# Designing a minibinder against a Polymorphobacter DUF4174 protein

The surface this binder covers, on a DUF4174 domain-containing protein from Polymorphobacter, consists mainly of an acidic loop and the helix that follows it. The binder is a 92-residue miniprotein that lays its second and third helices across both.

Target sequence: MRWQHRVLLVSAPDDDDPELVRQRGIFAAMQAAAGERDLVMVTVVGDVVGGAWDAATTLRRRHRLDGDRFVAVLIGKDGGEKSRSGTAVTAGELVADIDAMPMRRGGER

Starting binder: SEEEFIKELFESIKKEVFKEIRKEYGAESKDLMKKFEKKFGKELFKVAVELYEELRKEGLSEEEIKKIIAELFQEYMLSRFRRFRRAELRKQ

Structure prediction before any mutation:
Amino acid sequence: MRWQHRVLLVSAPDDDDPELVRQRGIFAAMQAAAGERDLVMVTVVGDVVGGAWDAATTLRRRHRLDGDRFVAVLIGKDGGEKSRSGTAVTAGELVADIDAMPMRRGGER
Amino acid sequence: SEEEFIKELFESIKKEVFKEIRKEYGAESKDLMKKFEKKFGKELFKVAVELYEELRKEGLSEEEIKKIIAELFQEYMLSRFRRFRRAELRKQ
Repeated sequence: MRWQHRVLLVSAPDDDDPELVRQRGIFAAMQAAAGERDLVMVTVVGDVVGGAWDAATTLRRRHRLDGDRFVAVLIGKDGGEKSRSGTAVTAGELVADIDAMPMRRGGER
Repeated sequence: SEEEFIKELFESIKKEVFKEIRKEYGAESKDLMKKFEKKFGKELFKVAVELYEELRKEGLSEEEIKKIIAELFQEYMLSRFRRFRRAELRKQ
């Protein structure tokens, strides 16, 4: 839900994309840090969306996702794109990006 | 060593995946499994090593890393095999 969560939106062409596997592992390993920052992961793999109710085509269009390659997009609580990567984003990078956001600098979640 | 740990884990996952493939596709899958392993084995191991290294940076115990990699990589390797099998069958 907007305003309650930050979203790591991950798009890949199929389930055996190695960057997708790496990103899932990184996110699984950082659950405490993610929970502290209200960060959830949403995946768009082929026509399948995990972690959200939105259709794959809607998410791809809204966020300009190339379905032929891995893309990770960090979306703030305001629904705005904060960063984008063609390779898996590390836990340190995610924490740094989130902690630089205005809401976090003000001592909020 | 870390490489020895991940090598043993990778071989264990591969054994479980090949067991599942034999259950799903029968004894006829033996030659395809050999082709798959020869063609993709080094690439798959490299991905496993890279995933292990990323998870070590997060300070997880080896037990925690083992669980995460086993779960994710088993599905990853199965998906890679199924795609490979479809491509091989189209050549017939």

The target's loop carries D14, D15 and D16. Its helix presents nonpolar P18 and V21, positively charged R22 and R24, and then G25, I26, A28 and A29, with A91 nearby from another helix. All structures and binding effects here are predictions from evaluating modelled interfaces, not measurements. Each trial makes substitutions in the binder and is compared with the best design so far.

## Trial 1: L51->M/L55->I

With L51->M/L55->I, predicted affinity decreases sharply. In the starting design, these helix 2 leucines rest against target R22 and G25. Both replacements are hydrophobic, so shape may matter here, but the variant cannot be placed reliably and neither substitution is tested alone.

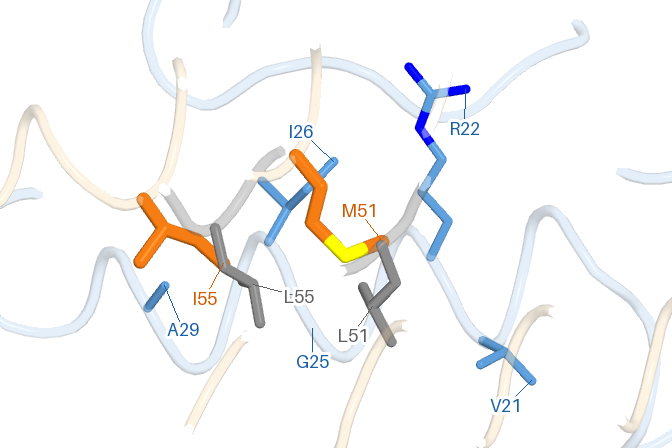
L51->M/L55->I near target V21, R22, G25, I26 and A29, with old side chains gray, new ones orange and target residues blue. Throughout, dashed lines are the polar contacts of just the one model drawn; the text counts only contacts that most of the models share.

## Trial 2: E54->Q/I68->V

E54->Q/I68->V underperforms badly in silico. Binder E54, on helix 2, lies against target R22 and I26, while I68, on helix 3, covers target A28 and A29. Losing a charge or shortening a hydrophobic side chain could each be costly; without a dependable model, the cause stays open.

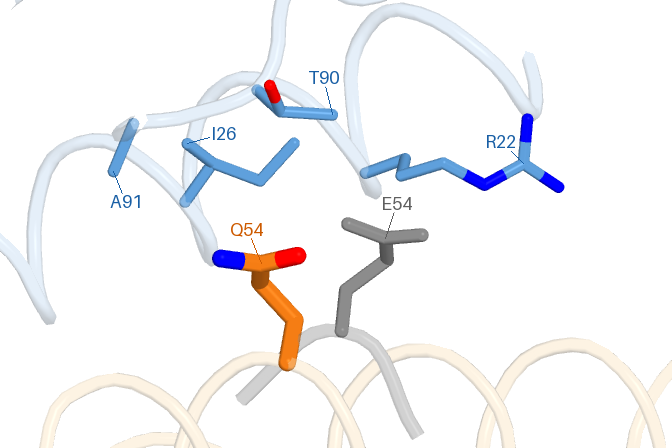
E54->Q with target R22, I26, T90 and A91.

## Trial 3: V47->A/F73->I

A large decrease in predicted affinity follows V47->A/F73->I. Binder V47 sits against target P18, and F73 only grazes target V21. Both substitutions remove nonpolar bulk near the start of the target helix, but the variant's position is too uncertain to show what is lost.

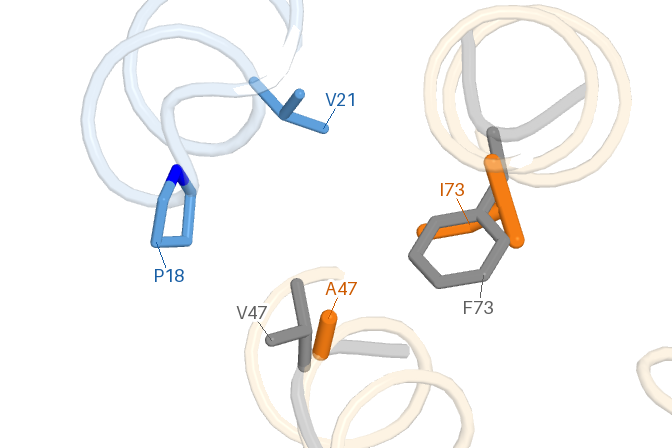
V47->A/F73->I overlaid on the earlier design's pose, with target P18 and V21.

## Trial 4: L72->F/R80->K

L72->F/R80->K also underperforms by a wide margin in silico. On helix 3, L72 leans on target R24, and R80 forms a salt bridge with target D16. Phenylalanine adds bulk, while lysine keeps the charge with fewer hydrogen-bond donors. No trustworthy complex emerges to explain the result.

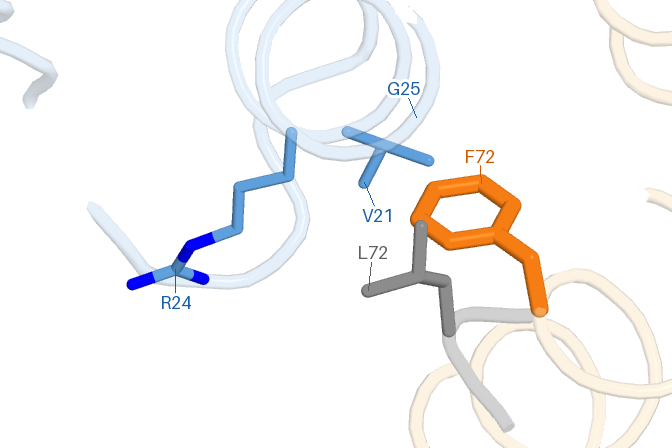
L72->F beside target V21, R24 and G25.

## Trial 5: E58->K/R80->N

Predicted affinity decreases with E58->K/R80->N. Binder E58, on helix 2, touches target A29 and A91, which offer no charge to pair with. Asparagine at 80 cannot make arginine's salt bridge to target D16, a plausible cost, though the variant's contacts cannot be modelled reliably.

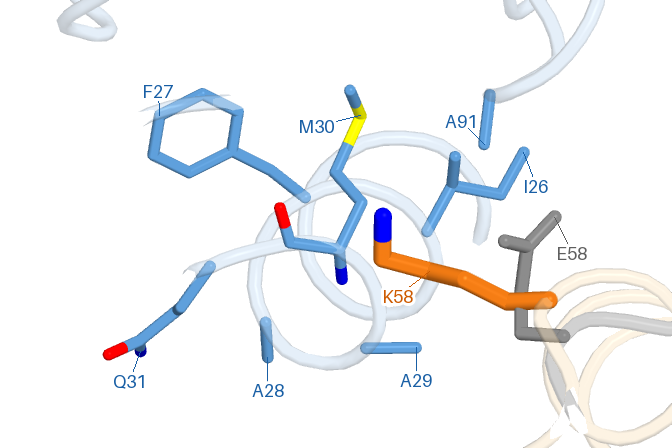
E58->K overlaid on the earlier design's pose, with target residues I26 through Q31 and A91.

## Trial 6: E58->M/Y76->M

E58->M/Y76->M strongly outperforms the starting design in silico. M58 keeps contact with target A29 but not A91, and its nonpolar side chain probably suits alanine better than a carboxylate does. On helix 3, M76 retains tyrosine's contacts with target D16 and V21 while releasing P18.

Binder V47 and F73 now close on target V21, and S79 trades contact with target D16 for a hydrogen bond to D15, although L55 eases away from target G25. Neither methionine can be credited alone, and both are carried forward.

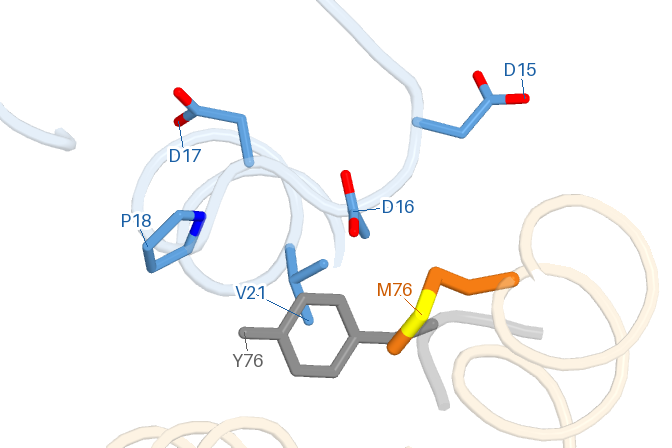
Y76->M with target D15, D16, D17, P18 and V21.

## Trial 7: E62->Y/R83->K

With E62->Y/R83->K, predicted affinity increases substantially. Position 62, on helix 3, has no persistent target contact before or after. Binder R83 pairs with target D15 and D16 at this stage, and K83 reaches D14 as well.

Binder R80 gains a hydrogen bond to the target D16 backbone, and I68 meets target G25, while E54 loses a salt bridge to target R22. A better fit to the acidic loop may explain the gain, but tyrosine could contribute indirectly. Both substitutions are kept.

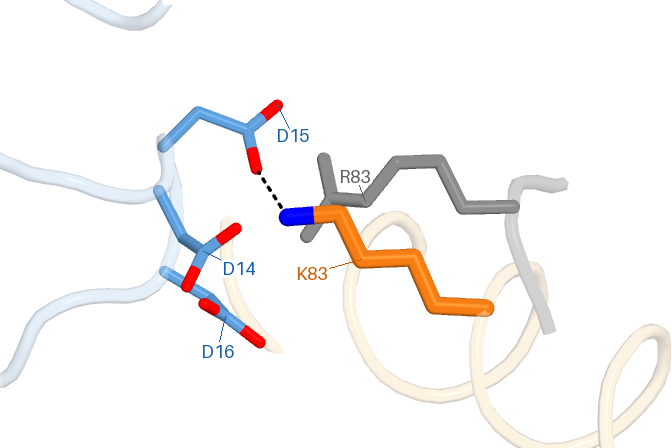
R83->K facing target D14, D15 and D16.

## Trial 8: L72->V/R80->K

L72->V/R80->K underperforms in silico. V72 still touches target R24, and K80 still pairs with target D16. However, arginine's hydrogen bond to the D16 backbone disappears, as does binder K83's salt bridge to that residue. Charge alone may be insufficient at 80, though the smaller valine could share the blame.

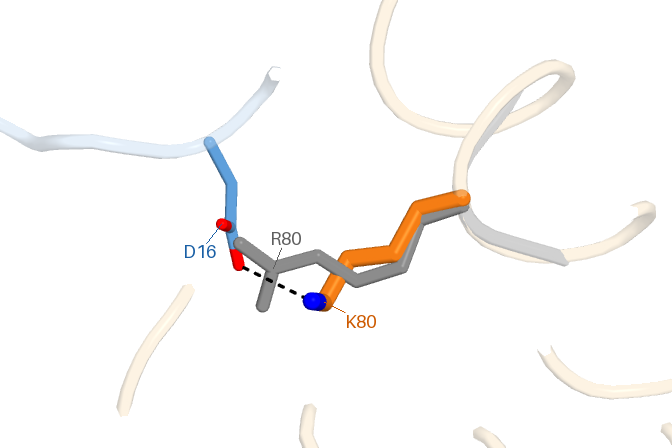
R80->K and target D16, with the old binder overlaid on the new pose.

## Trial 9: L55->F

L55->F decreases predicted affinity. Leucine only brushes target G25, I26 and A29, whereas phenylalanine presses against G25 and A29. Binder E50 gains a salt bridge to target R22, but I68 loses target G25 and K83 loses target D14. The ring may fill this space at its neighbours' expense.

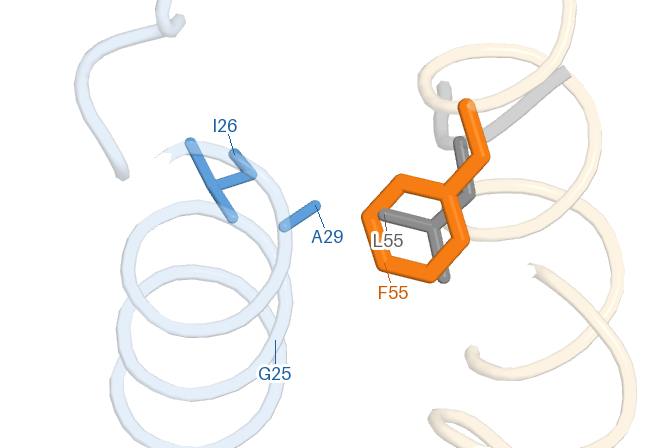
L55->F against target G25, I26 and A29.

## Trial 10: E43->M/L51->Q

Predicted affinity decreases steeply for E43->M/L51->Q. On helix 2, E43's faint contact with target P18 vanishes. Q51 hydrogen-bonds to the target R22 backbone but gives up leucine's contact with G25. Binder I68 also leaves target G25, and R80 loses its backbone hydrogen bond. The new polar bond may be a poor exchange for nonpolar packing.

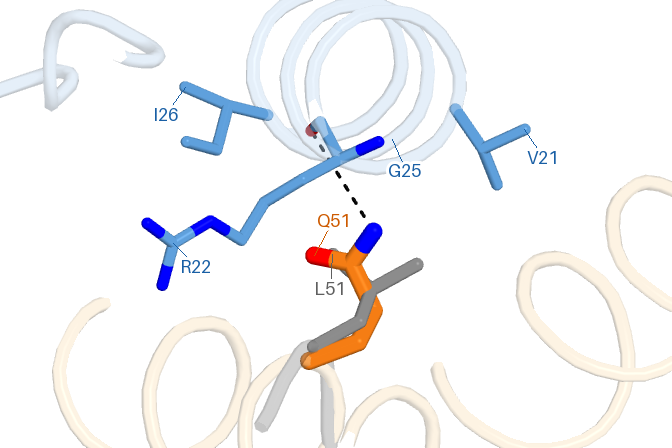
L51->Q among target V21, R22, G25 and I26.

## Trial 11: I68->V/K83->R

In silico, I68->V/K83->R underperforms heavily. Isoleucine spans target G25, A28 and A29, while valine merely skims G25; such small residues probably need a longer side chain to reach them. R83 pairs with target D14 and D16 but not D15, and binder R80's backbone hydrogen bond is lost. Either substitution could be responsible.

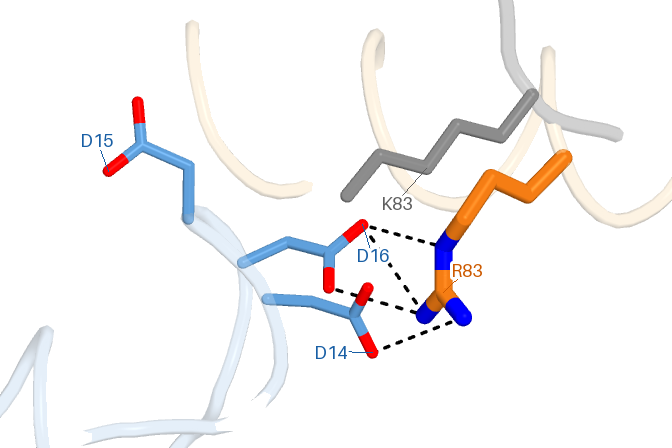
K83->R with target D14, D15 and D16.

## Trial 12: E50->K/L72->M

E50->K/L72->M brings a large decrease in predicted affinity, with no reliable placement on the target. Binder L72 lies against target R24. E50, on helix 2, has no lasting contact in the best design so far, but pairs with target R22 in some other models, so lysine there might be repelled.

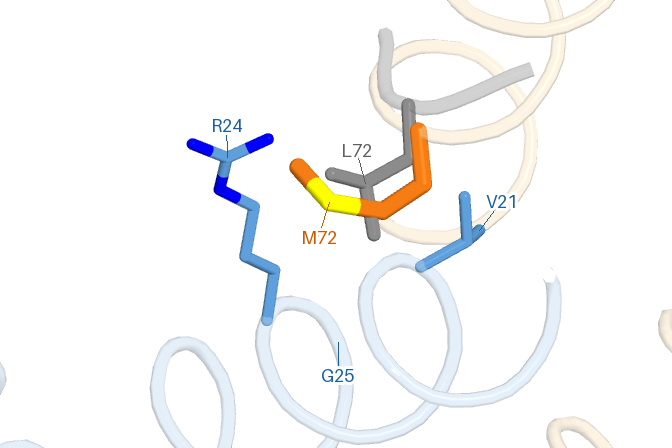
L72->M near target V21, R24 and G25.

## Trial 13: E54->K

On its own, E54->K greatly decreases predicted affinity. Glutamate rests against target I26 and T90; with lysine, the binder adopts a different pose, and K54 hydrogen-bonds to the backbone of target T43. A positive charge near target R22 may disfavor the original arrangement.

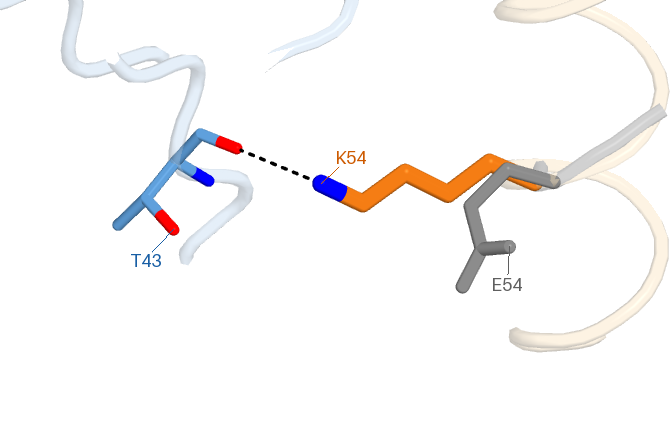
E54->K and target T43, with the old binder overlaid on the new pose.

## Trial 14: E75->R

E75->R outperforms the best design so far in silico and is carried forward. Glutamate at this helix 3 position makes no stable target contact, whereas arginine forms a salt bridge with target D15. Binder E50 also pairs with target R22 again.

These gains apparently outweigh R75's proximity to the positive target R24 and the loss of binder E54, I68 and S79's respective contacts with target T90, G25 and the D15 hydrogen-bond partner.

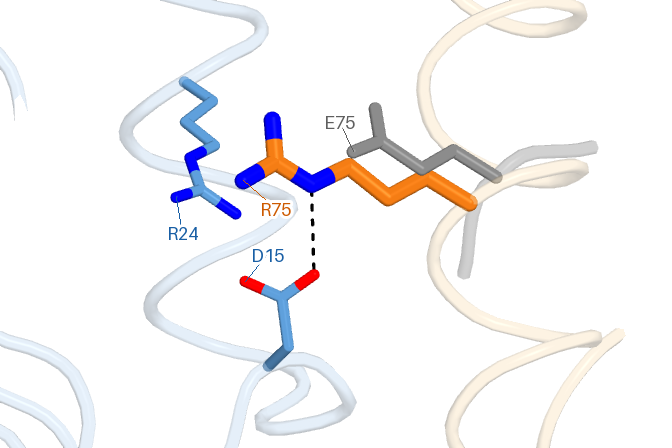
E75->R with target D15 and R24.

## Trial 15: L72->M/F73->T

Predicted affinity is essentially unchanged by L72->M/F73->T, and neither substitution is kept. M72 touches target G25 as well as R24. T73 loses phenylalanine's contact with target V21, but binder V47 picks it up, perhaps compensating. Methionine's acceptability here points toward E50->K as the problem in trial 12, although the backgrounds differ.

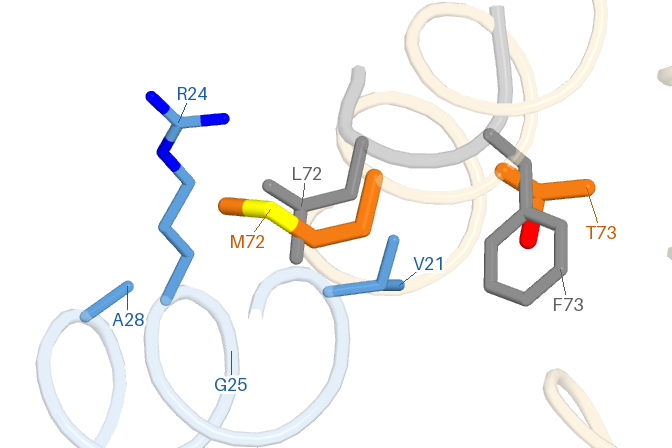
L72->M/F73->T with target V21, R24, G25 and A28.

## Trial 16: M76->R

M76->R underperforms severely in silico. Methionine lies against target D16 and V21, where loop meets helix. Although the aspartate might seem to invite arginine, burying a charge beside valine is probably costly. The variant has no credible pose with which to check this.

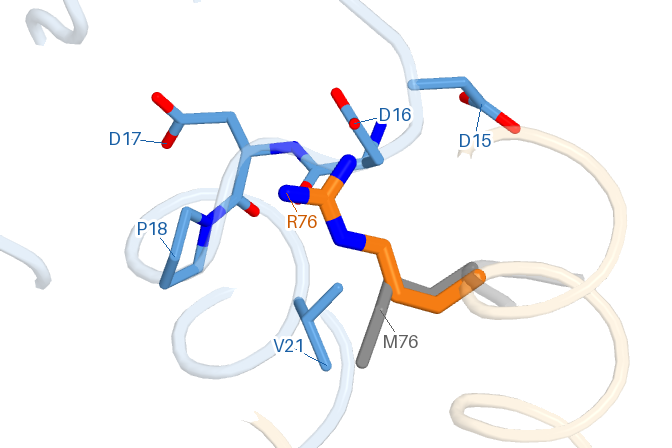
M76->R overlaid on the earlier design's pose, with target D15, D16, D17, P18 and V21.

## Trial 17: E43->A/L55->N

For E43->A/L55->N, predicted affinity decreases markedly and the binder's placement becomes uncertain. E43 only just reaches target P18, and L55 lightly touches target G25, I26 and A29. Asparagine may be too polar for that patch, but the effect of alanine cannot be separated out.

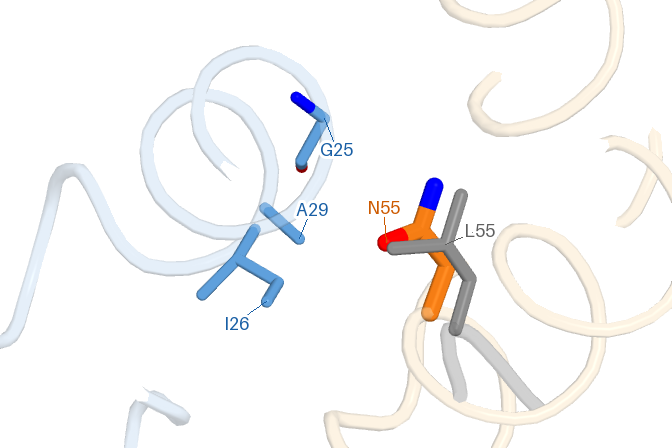
L55->N near target G25, I26 and A29.

## Trial 18: L51->Q/K83->L

L51->Q/K83->L underperforms dramatically in silico. Glutamine replaces the leucine covering target R22 and G25, and leucine removes the charge that pairs with target D14 and D16. Both changes look chemically unfavorable, though no dependable complex shows their separate effects.

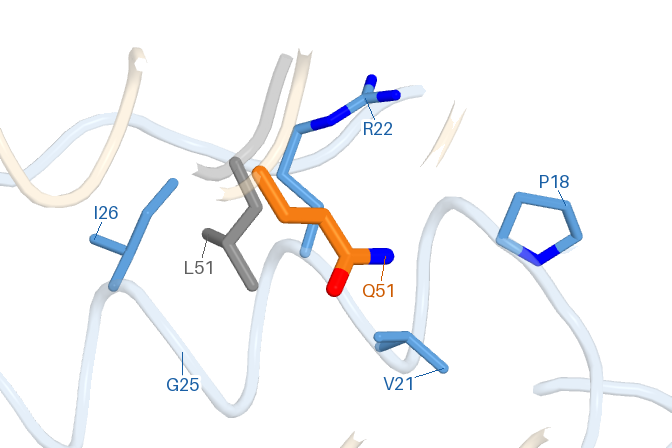
L51->Q overlaid on the earlier design's pose, with target P18, V21, R22, G25 and I26.

## Trial 19: F73->Y

Predicted affinity decreases with F73->Y. Both rings contact target V21. Binder L51 loses target G25, while K83 settles more closely against target D14 and D16. These shifts do not clearly explain the decrease.

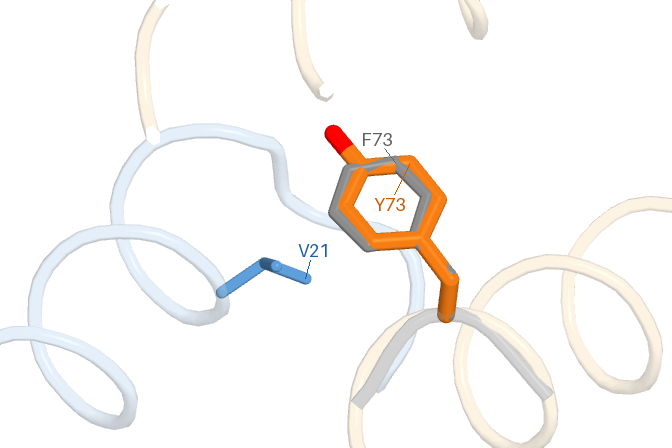
F73->Y beside target V21.

## What the target wants from a binder

The best design overall comes from trial 14 and carries E58->M/E62->Y/E75->R/Y76->M/R83->K. Its interface is modelled with confidence, and it far outperforms the starting design in silico.

Final binder: SEEEFIKELFESIKKEVFKEIRKEYGAESKDLMKKFEKKFGKELFKVAVELYEELRKMGLSYEEIKKIIAELFQRMMLSRFRKFRRAELRKQ

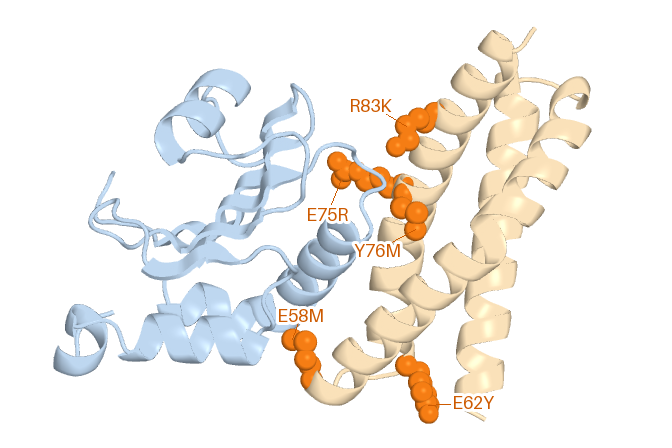
The final complex, with the target pale blue, the binder pale orange and side chains that differ from the start as orange spheres.

At the target's acidic loop, the predictions favor positive side chains: binder R75 for D15, R80 for D16 and its backbone, and K83 for D14 and D16. Of these, only R75 is supported by a single substitution.

Along the target helix, they favor nonpolar side chains of fitting size. Binder V47 covers target P18, L51 covers R22 and G25, M76 meets V21, and M58, L60 and I68 gather around A29. Binder L72 and F73, against target R24 and V21, appear more adaptable, since methionine and threonine are tolerated there together. Near target R22 and I26, the predictions favor keeping binder E50 and E54 acidic.

The clearest things to avoid are lysine at binder position 54, arginine at 76, phenylalanine at 55 and tyrosine at 73, each of which decreases predicted affinity by itself. Paired substitutions also caution against polar residues at 51 or 55, valine at 68, lysine at 50, and replacing R80 or K83.